# Variants of a minibinder against a bacterial cytoplasmic protein

An arginine projects from a loop of the target, a bacterial cytoplasmic protein, and meets acidic, aromatic and aliphatic side chains of a 93-residue minibinder. All structures and binding effects described here are predictions, not measurements.

Target sequence: MTIYIALLRGINVGGKNIIKMANLRQALESIGLCGVKTYIQSGNVLFKSNEEEEVLRKKIENQIEDVFGFSVKVVLRRAQDLEMIIENCPFSKEAISEAEASSKVESLYVSLLTHAPSEEKIECLNDYRNENDDYIIKGREVFLLFRNSIRNSKLANNLHRLDVPYTVRNWKTINKLMLLAKDMEK

Starting binder: MEELRKILKEEKNKLLALLNREGVKEKVKKALSENEPEAFSEDADYGEDDDIVDDIILFLENLDVDDPLVSEDELKDVISGTKQAIEIVKKAL

Co-folded model of the target and the binder:
Amino acid sequence: MTIYIALLRGINVGGKNIIKMANLRQALESIGLCGVKTYIQSGNVLFKSNEEEEVLRKKIENQIEDVFGFSVKVVLRRAQDLEMIIENCPFSKEAISEAEASSKVESLYVSLLTHAPSEEKIECLNDYRNENDDYIIKGREVFLLFRNSIRNSKLANNLHRLDVPYTVRNWKTINKLMLLAKDMEK
Amino acid sequence: MEELRKILKEEKNKLLALLNREGVKEKVKKALSENEPEAFSEDADYGEDDDIVDDIILFLENLDVDDPLVSEDELKDVISGTKQAIEIVKKAL
């Protein structure tokens, strides 16, 4: 069986789309996902399955809507995909260190997309690069480096211009999910 | 695990009590935004007008401390983030 990580967009934030993690685990187990685990209540779900990514994404999205009554976009990665994301981070250690020295908040994030964006849409994002907000796109990942808080970033607020469903996680969470996925392989 | 759940309940209640004092939310908003603990910033799908203090309160209020399937690692991460937030709030007051 393949170890998958499902990342749900925008649950339990802003007083909207409230999902209790116990109910989420039960709902996903009921559609045949094995060994369902959650990490934090923002919608990081680890499980085992033999099904293909696109089939799983639609099944999970449909089940969430059926059980909880609202639509949630879901991004899937395999444990090996997370490993490659971590290994292939395009920002140098020096760039990351410099950004972190300029602020006391997390500087490195990853936007995980369902599909690679078109070159036309990628060009639309260039206007949001500036001295404090940088990004590098590699396939279905947008690596984001911020010198200031992401909460005030025009770059972060305009990722939707890539016109591909996505969700954003900080670097510490990406690494934690990889560690949890490795524990499941035992 | 029961000791970690007890610690988390205590730290959660401390932080909620601080954040719910009259006038505190406005005083600490900038400090929390500039020093946000990583456990509260892991999902970065924020709306344009989302308030970090309200997001932290929502996070803590929806946290099921007694969920038996929550891992030891998850409890430790949230405890650490909650303690960091308490320190930031106290320093800003």
């Amino acid at each position: 069986m393949t170890i998958y990580i499902a990342l749900l967009r925008g649950i339990n934030v802003g007083g909207k789309n409230i999902i209790k993690m116990a109910n989420l685990r039960q709902a996903l187990e009921s559609i045949g996902l094995c060994g369902v685990k959650t990490y934090i209540q923002s919608g990081n779900v680890l499980f085992k399955s033999n099904e293909e990514e696109e089939v799983l994404r639609k099944k999970i999205e449909n089940q969430i809507e059926d059980v909880f009554g609202f639509s949630v976009k879901v991004v899937l990665r395999r444990a090996q995909d997370l490993e490659m994301i971590i290994e292939n981070c395009p920002f140098s250690k020096e760039a990351i260190s410099e950004a972190e020295a300029s602020s006391k908040v997390e500087s490195l994030y990853v936007s995980l997309l369902t599909h690679a964006p078109s070159e036309e849409k990628i060009e639309c994002l260039n206007d949001y690069r500036n001295e404090n907000d940088d990004y590098i796109i590699k396939g279905r990942e947008v690596f984001l480096l911020f010198r200031n808080s992401i909460r005030n970033s025009k770059l972060a607020n305009n990722l939707h211009r890539l016109d591909v469903p996505y969700t954003v996680r900080n670097w510490k969470t990406i690494n934690k999910l990889m560690l949890l996925a490795k524990d499941m392989e035992k | 695990m029961e000791e970690l759940r007890k610690i988390l309940k205590e730290e959660k209640n401390k932080l909620l009590a601080l954040l719910n004092r009259e006038g505190v939310k406005e005083k600490v908003k900038k400090a929390l935004s500039e020093n946000e603990p990583e456990a509260f910033s892991e999902d970065a799908d924020y709306g344009e007008d989302d308030d970090i203090v309200d997001d932290i309160i929502l996070f803590l209020e929806n946290l099921d401390v007694d969920d038996p399937l929550v891992s030891e690692d998850e409890l430790k991460d949230v405890i650490s983030g909650t303690k960091q937030a308490i320190e930031i709030v106290k320093k800003a007051l």

Each variant edits the template, meaning the best binder so far, and is compared with it.

1. Binder loop residue Glu42 forms a salt bridge with target Arg169, hydrogen-bonds to target Ser42 and Asn44, and touches Ile40 and Thr173. What's E42A likely to do to binding? Likely enhance it, so the template takes the edit. Alanine keeps only the Thr173 contact and a backbone hydrogen bond with target Asn170. Burying the glutamate may cost more than its polar contacts repay.

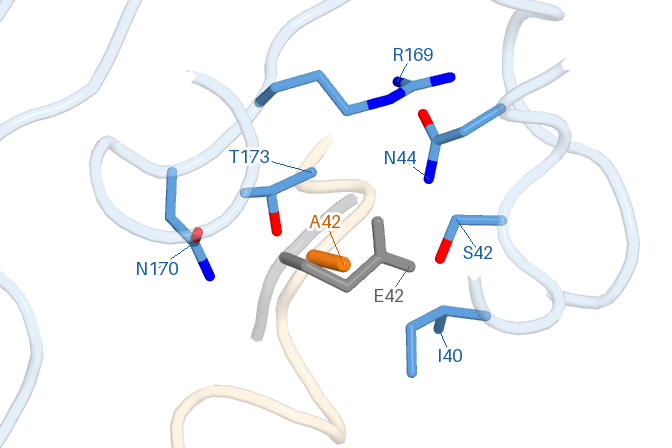
E42A beside target Ser42, Arg169 and Asn170, with the old side chain gray, the new one orange and target residues blue. Each close-up shows one of several predicted models, with close polar atoms joined by dashes; the discussion ignores those that don't recur across predictions.

2. In the same loop, Ala39 grazes target Ile40, while Tyr46 lies against target Val13, Ile150 and Arg151. Do A39F and Y46N do anything to binding at all? Yes, they are predicted to weaken it, and the template stands. Phe39 rests on Ile40, but Asn46 holds no lasting contact. Losing the tyrosine ring is a plausible cause, though phenylalanine's bulk could contribute.

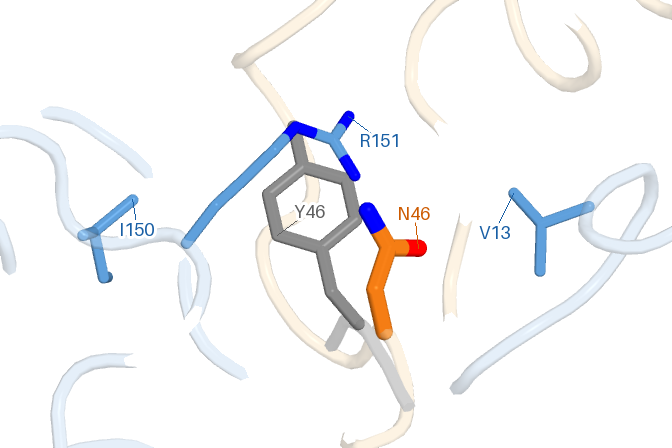
Y46N beside target Val13, Ile150 and Arg151.

3. Ile79, in the binder's fourth helix, has no persistent target partner. How is the thermodynamic favourability of binding affected by I79L? It goes up in the prediction, and the edit is kept. Leucine has no partner either. Binder Asn62 gains a backbone hydrogen bond to target Lys20, but the contacts offer no clear explanation.

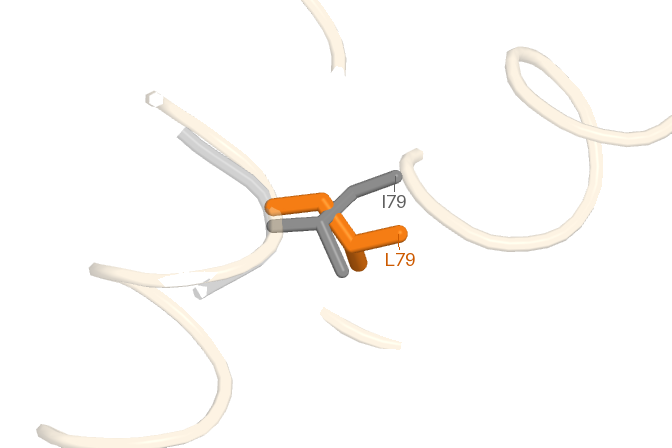
I79L, with no target residue close enough to draw.

4. Binder Asp43 pairs with target Arg169 and contacts Gly10 and Ser42; Leu58, in the binder's third helix, touches target Asn12, Val13 and Ile18. Should D43E and L58M go into the affinity-maturation round? No; they seem to undermine modelled binding. Glu43 reaches target Arg9 but loses the salt bridge and Ser42, while Met58 adds target Gly15. The longer acid may fit poorly, though neither edit is isolated.

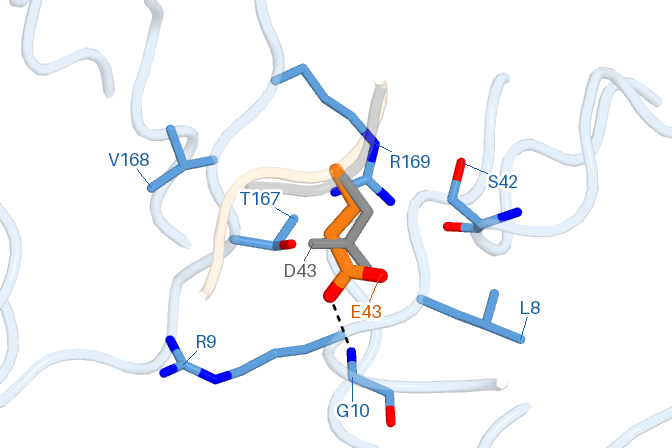
D43E beside target Arg9, Gly10, Ser42 and Arg169.

5. Binder loop residue Glu36 forms a salt bridge with the target's projecting arginine, Arg151. Does E36L weaken binding? Yes, it is predicted to, so Glu36 stays. Leucine only brushes target Val105, probably a poor exchange for a polar bond to the arginine.

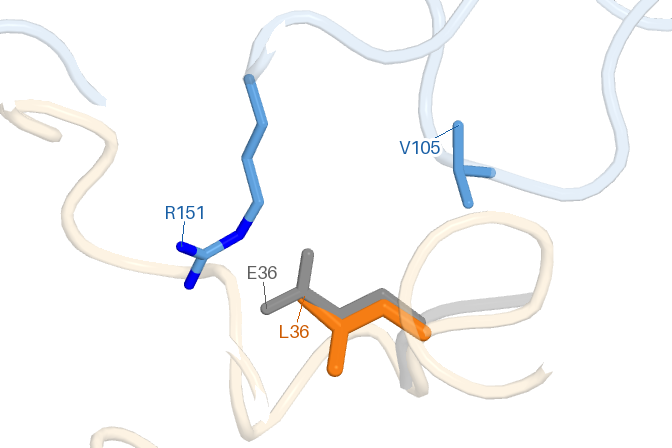
E36L beside target Val105 and Arg151.

6. The template's Glu36 still pairs with target Arg151. What's E36Q likely to do to binding? Likely nothing, and the template is unchanged. Glutamine hydrogen-bonds to Arg151, which leucine's side chain cannot do. This suggests that the position needs a polar partner for the arginine more than a full charge.

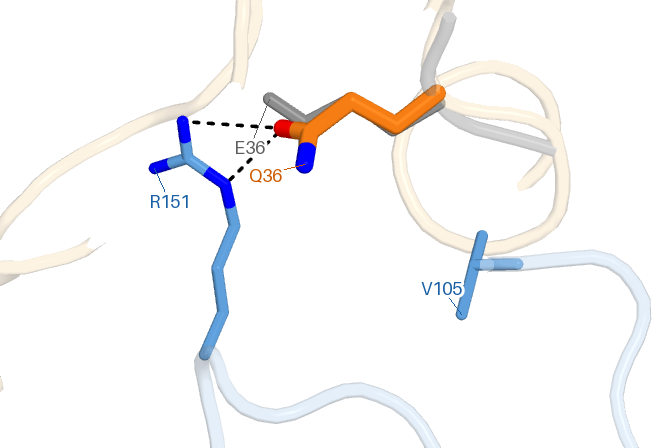
E36Q beside target Val105 and Arg151.

7. Binder loop residue Glu38 pairs with target Lys172 but lies near Glu106; Ile52, in the binder's third helix, leans on target Arg151. Do E38S and I52V do anything to binding at all? Yes, they strengthen predicted binding, and both join the template. Ser38 still touches Lys172 and keeps a backbone bond to target Asn170, while Val52 still meets Arg151. Relieving repulsion between the glutamates may help, although valine could share the credit.

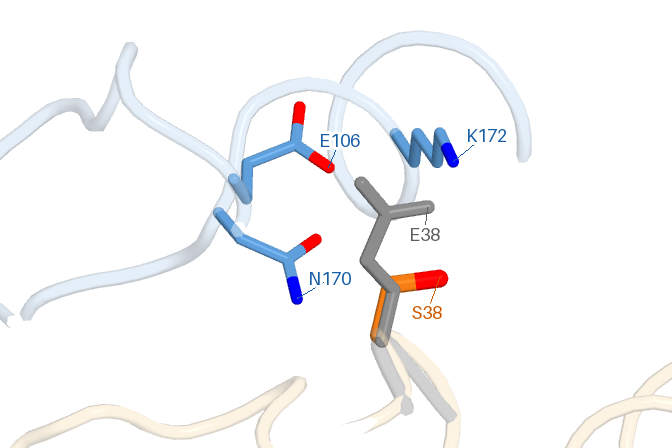
E38S beside target Glu106, Asn170 and Lys172.

8. Asn35, in the binder's second helix, rests against target Lys104. How is the thermodynamic favourability of binding affected by N35D? It is computed to be essentially unaffected, so Asn35 remains. Aspartate touches the lysine without forming a salt bridge, which may be why the added charge brings no benefit.

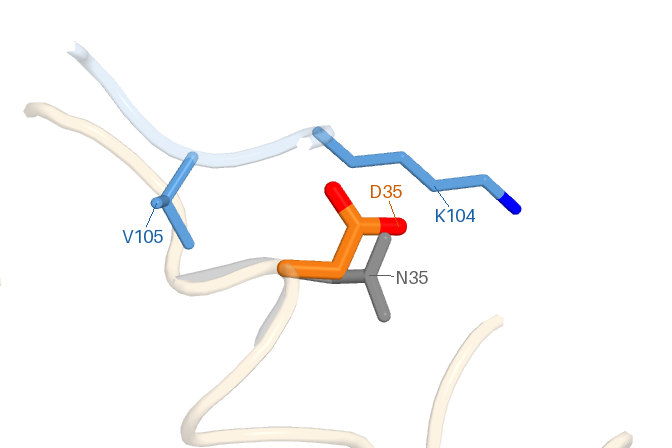
N35D beside target Lys104 and Val105.

9. Asp67, in the loop before the binder's fourth helix, makes a salt bridge with target Arg25. Should D67N go into the affinity-maturation round? No; it is expected to undermine binding. Asparagine bonds to the backbone of target Thr38 instead, and binder Ser38 and Ser41 lose hydrogen bonds to target Asn170. Since the side chain's size hardly changes, its charge probably matters.

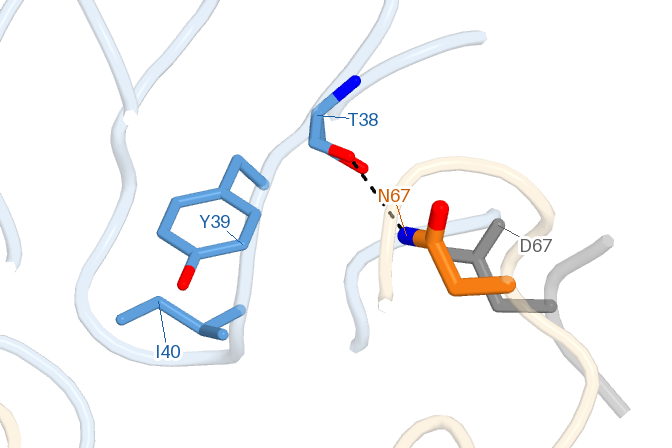
D67N near target Thr38, Tyr39 and Ile40, with the old binder laid onto the new pose.

10. Binder Asn35 touches target Lys104, while binder loop residue Asp50 skims target Val13, Gly14 and Arg151. Do N35Y and D50H weaken binding? Yes, in the prediction they do, and neither is kept. Tyr35 still meets Lys104, and His50 hydrogen-bonds to Arg151. Removing negative charge near the arginine may outweigh that bond, or the tyrosine may be responsible.

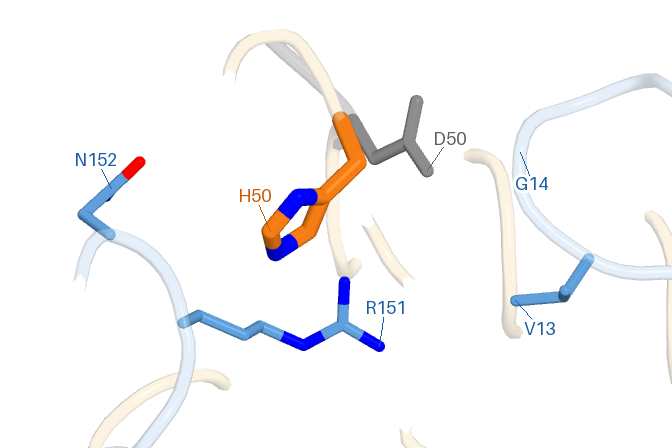
D50H beside target Val13, Gly14, Arg151 and Asn152.

11. Asp55, in the binder's third helix, links target Arg151 and the Gly14 backbone; binder Asp67 pairs with target Arg25. What are D55E and D67P likely to do to binding? Likely diminish it greatly, so the template stands. Glu55 keeps Gly14 and touches target Val13, but loses its salt bridge. Pro67 has no stable contact. Breaking both arginine pairings probably explains the drop.

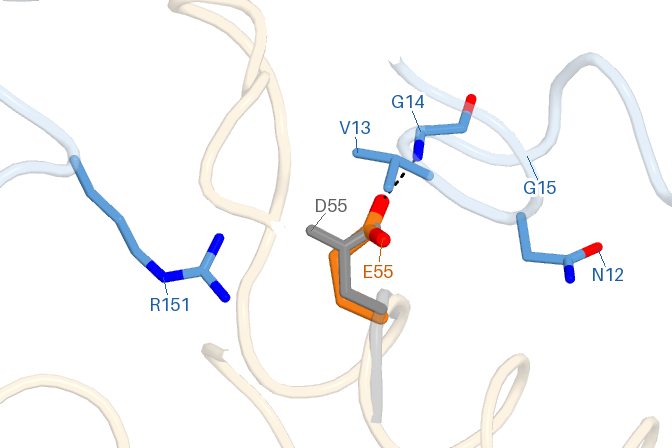
D55E beside target Val13, Gly14 and Arg151.

12. Binder loop residue Ala44 nestles among target Tyr109, Ile150 and Val168, bonding backbone to backbone with Val168. Does A44W do anything to binding at all? Yes, it weakens modelled binding, and alanine stays. Tryptophan reaches target Arg151, Ala156 and Asn157 but gives up Tyr109 and the backbone bond. Its bulk probably pries the loop from the target's strand.

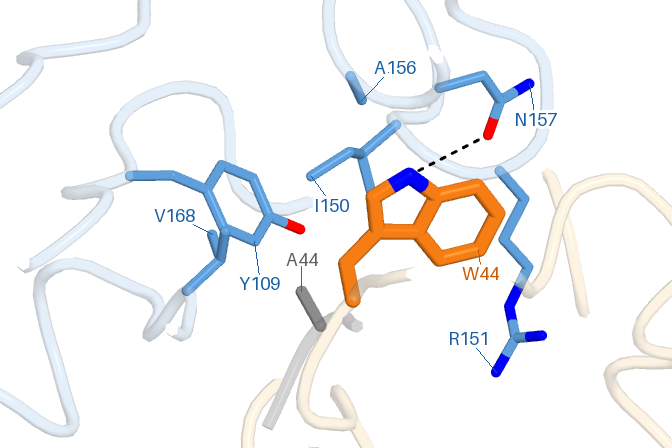
A44W among target Tyr109, Ile150, Asn157 and Val168.

13. Binder Ser38 contacts target Asn170 and Lys172, while binder Asp55 holds target Gly14 and Arg151. How is the thermodynamic favourability of binding affected by S38T and D55V? It is predicted to fall sharply, and both are dropped. Thr38 keeps serine's contacts and adds a hydrogen bond to target Glu106, whereas Val55 scarcely reaches either partner. Losing aspartate's polar bonds seems the likelier cause.

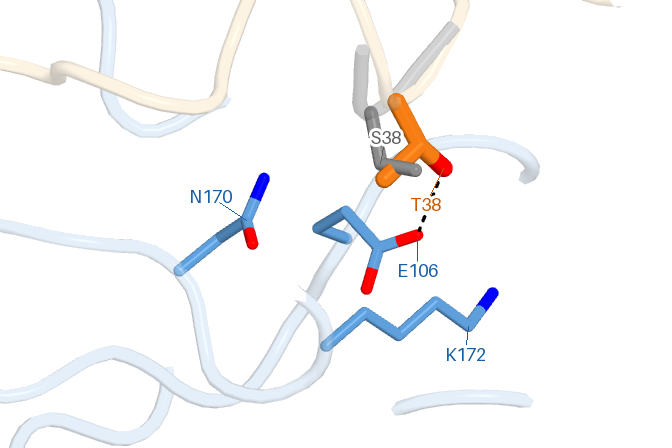
S38T beside target Glu106, Asn170 and Lys172.

14. Binder Ser38 bonds through its backbone to target Asn170, and binder Asp67 pairs with target Arg25. Should S38V and D67L go into the affinity-maturation round? No; they seem to undermine predicted binding severely. Val38 only grazes target Lys104 and Glu106, Leu67 finds no lasting partner, and the binder shifts. Binder Ser41 also loses Asn170, suggesting that separate anchors loosen together.

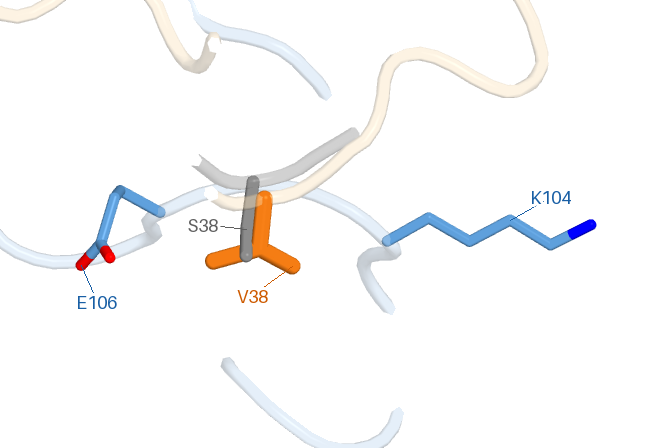
S38V near target Lys104 and Glu106, with the old binder laid onto the new pose.

15. Binder Leu58 sits against target Asn12, Val13 and Ile18, and binder Asp67 again pairs with target Arg25. Do L58Y and D67I weaken binding? Yes, by a large computed margin, so neither is adopted. Tyr58 meets target Gly15 and Ile18, while Ile67 trades the salt bridge for contact with target Ile40 and Gln41. The lost charge probably hurts, and tyrosine may displace binder Asn62, which loses its hydrogen bonds to the target.

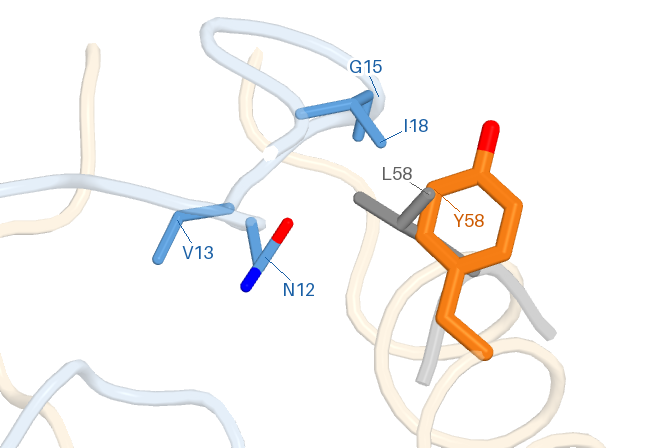
L58Y beside target Asn12, Val13, Gly15 and Ile18.

16. Ser33, in the binder's second helix, hardly reaches target Val105, Ser149 and Arg151; binder Ala39 just brushes target Ile40. What are S33E and A39V likely to do to binding? Likely enhance it, and both enter the template. Glu33 hydrogen-bonds to target Asn152, and Val39 settles against Ile40. Either could help by turning a glancing contact into a firm one.

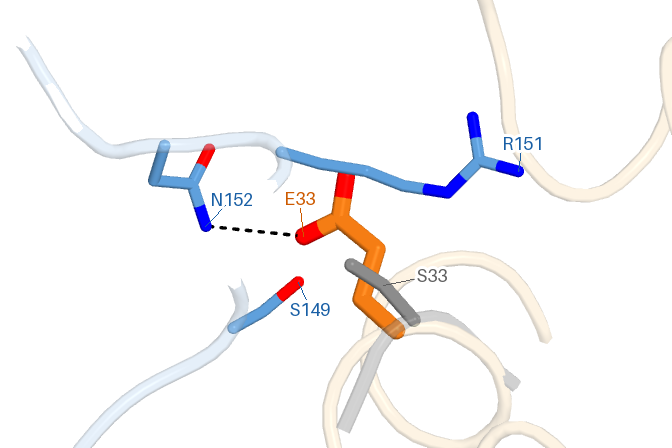
S33E beside target Ser149, Arg151 and Asn152.

17. Binder loop residue Ser41 hydrogen-bonds to target Asn170 through both backbone and side chain. Does S41T do anything to binding at all? Not really, it's predicted to be neutral, and serine stays. Threonine preserves both bonds, so its hydroxyl apparently does the same job while its methyl adds little.

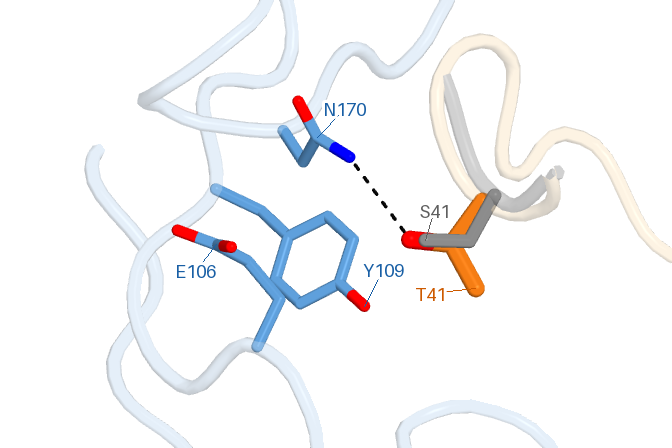
S41T beside target Glu106, Tyr109 and Asn170.

18. Binder Tyr46 covers target Val13, Ile150 and Arg151, and now hydrogen-bonds to that arginine. How is the thermodynamic favourability of binding affected by Y46W? It looks unaffected in the model, so tyrosine remains. Tryptophan covers the same residues without the hydrogen bond, suggesting that a broad aromatic face is what counts.

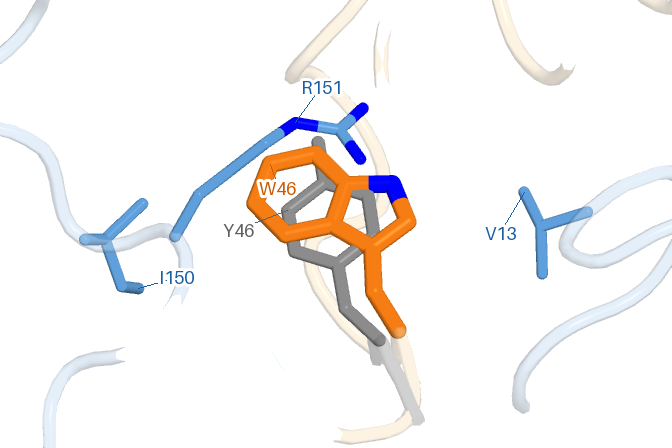
Y46W beside target Val13, Ile150 and Arg151.

The best design overall is variant 16, which carries S33E, E38S, A39V, E42A, I52V and I79L and is predicted to bind far better than the starting binder.

Final binder: MEELRKILKEEKNKLLALLNREGVKEKVKKALEENEPSVFSADADYGEDDDVVDDIILFLENLDVDDPLVSEDELKDVLSGTKQAIEIVKKAL

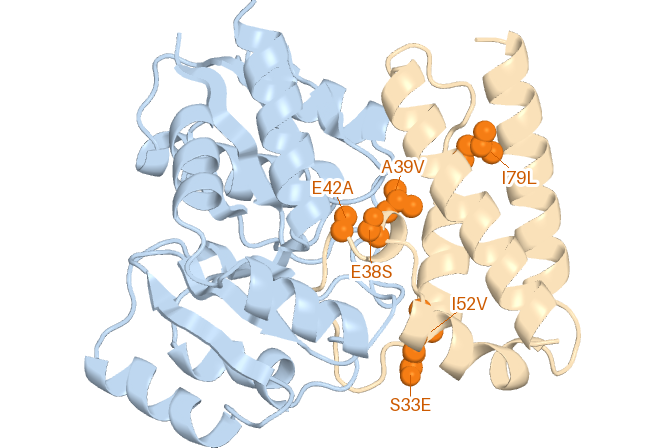
The final complex, with the target pale blue, the binder pale orange and side chains that differ from the start as orange spheres.

The predictions favor a binder that meets this target's arginines with well-placed acids: Asp43 and Asp45 at target Arg169, Asp55 at target Arg151, and Asp67 at target Arg25. Among these, only Asp67 is tested by a lone edit. Binder position 36 accepts glutamate or glutamine as a further partner for Arg151.

In the binder loop lying along target Val168 to Asn170, they favor small residues that preserve backbone hydrogen bonds: Ser38, Ala42, Ala44, and serine or threonine at 41. The preferred binder also packs an aromatic ring at 46, Val39 and Leu58 against the target, reaches target Asn152 with Glu33, and carries Leu79 outside the contact surface. The changes to avoid appear to be bulk at binder position 44, longer acids at 43 or 55, and nonpolar replacements at 36, 55 or 67.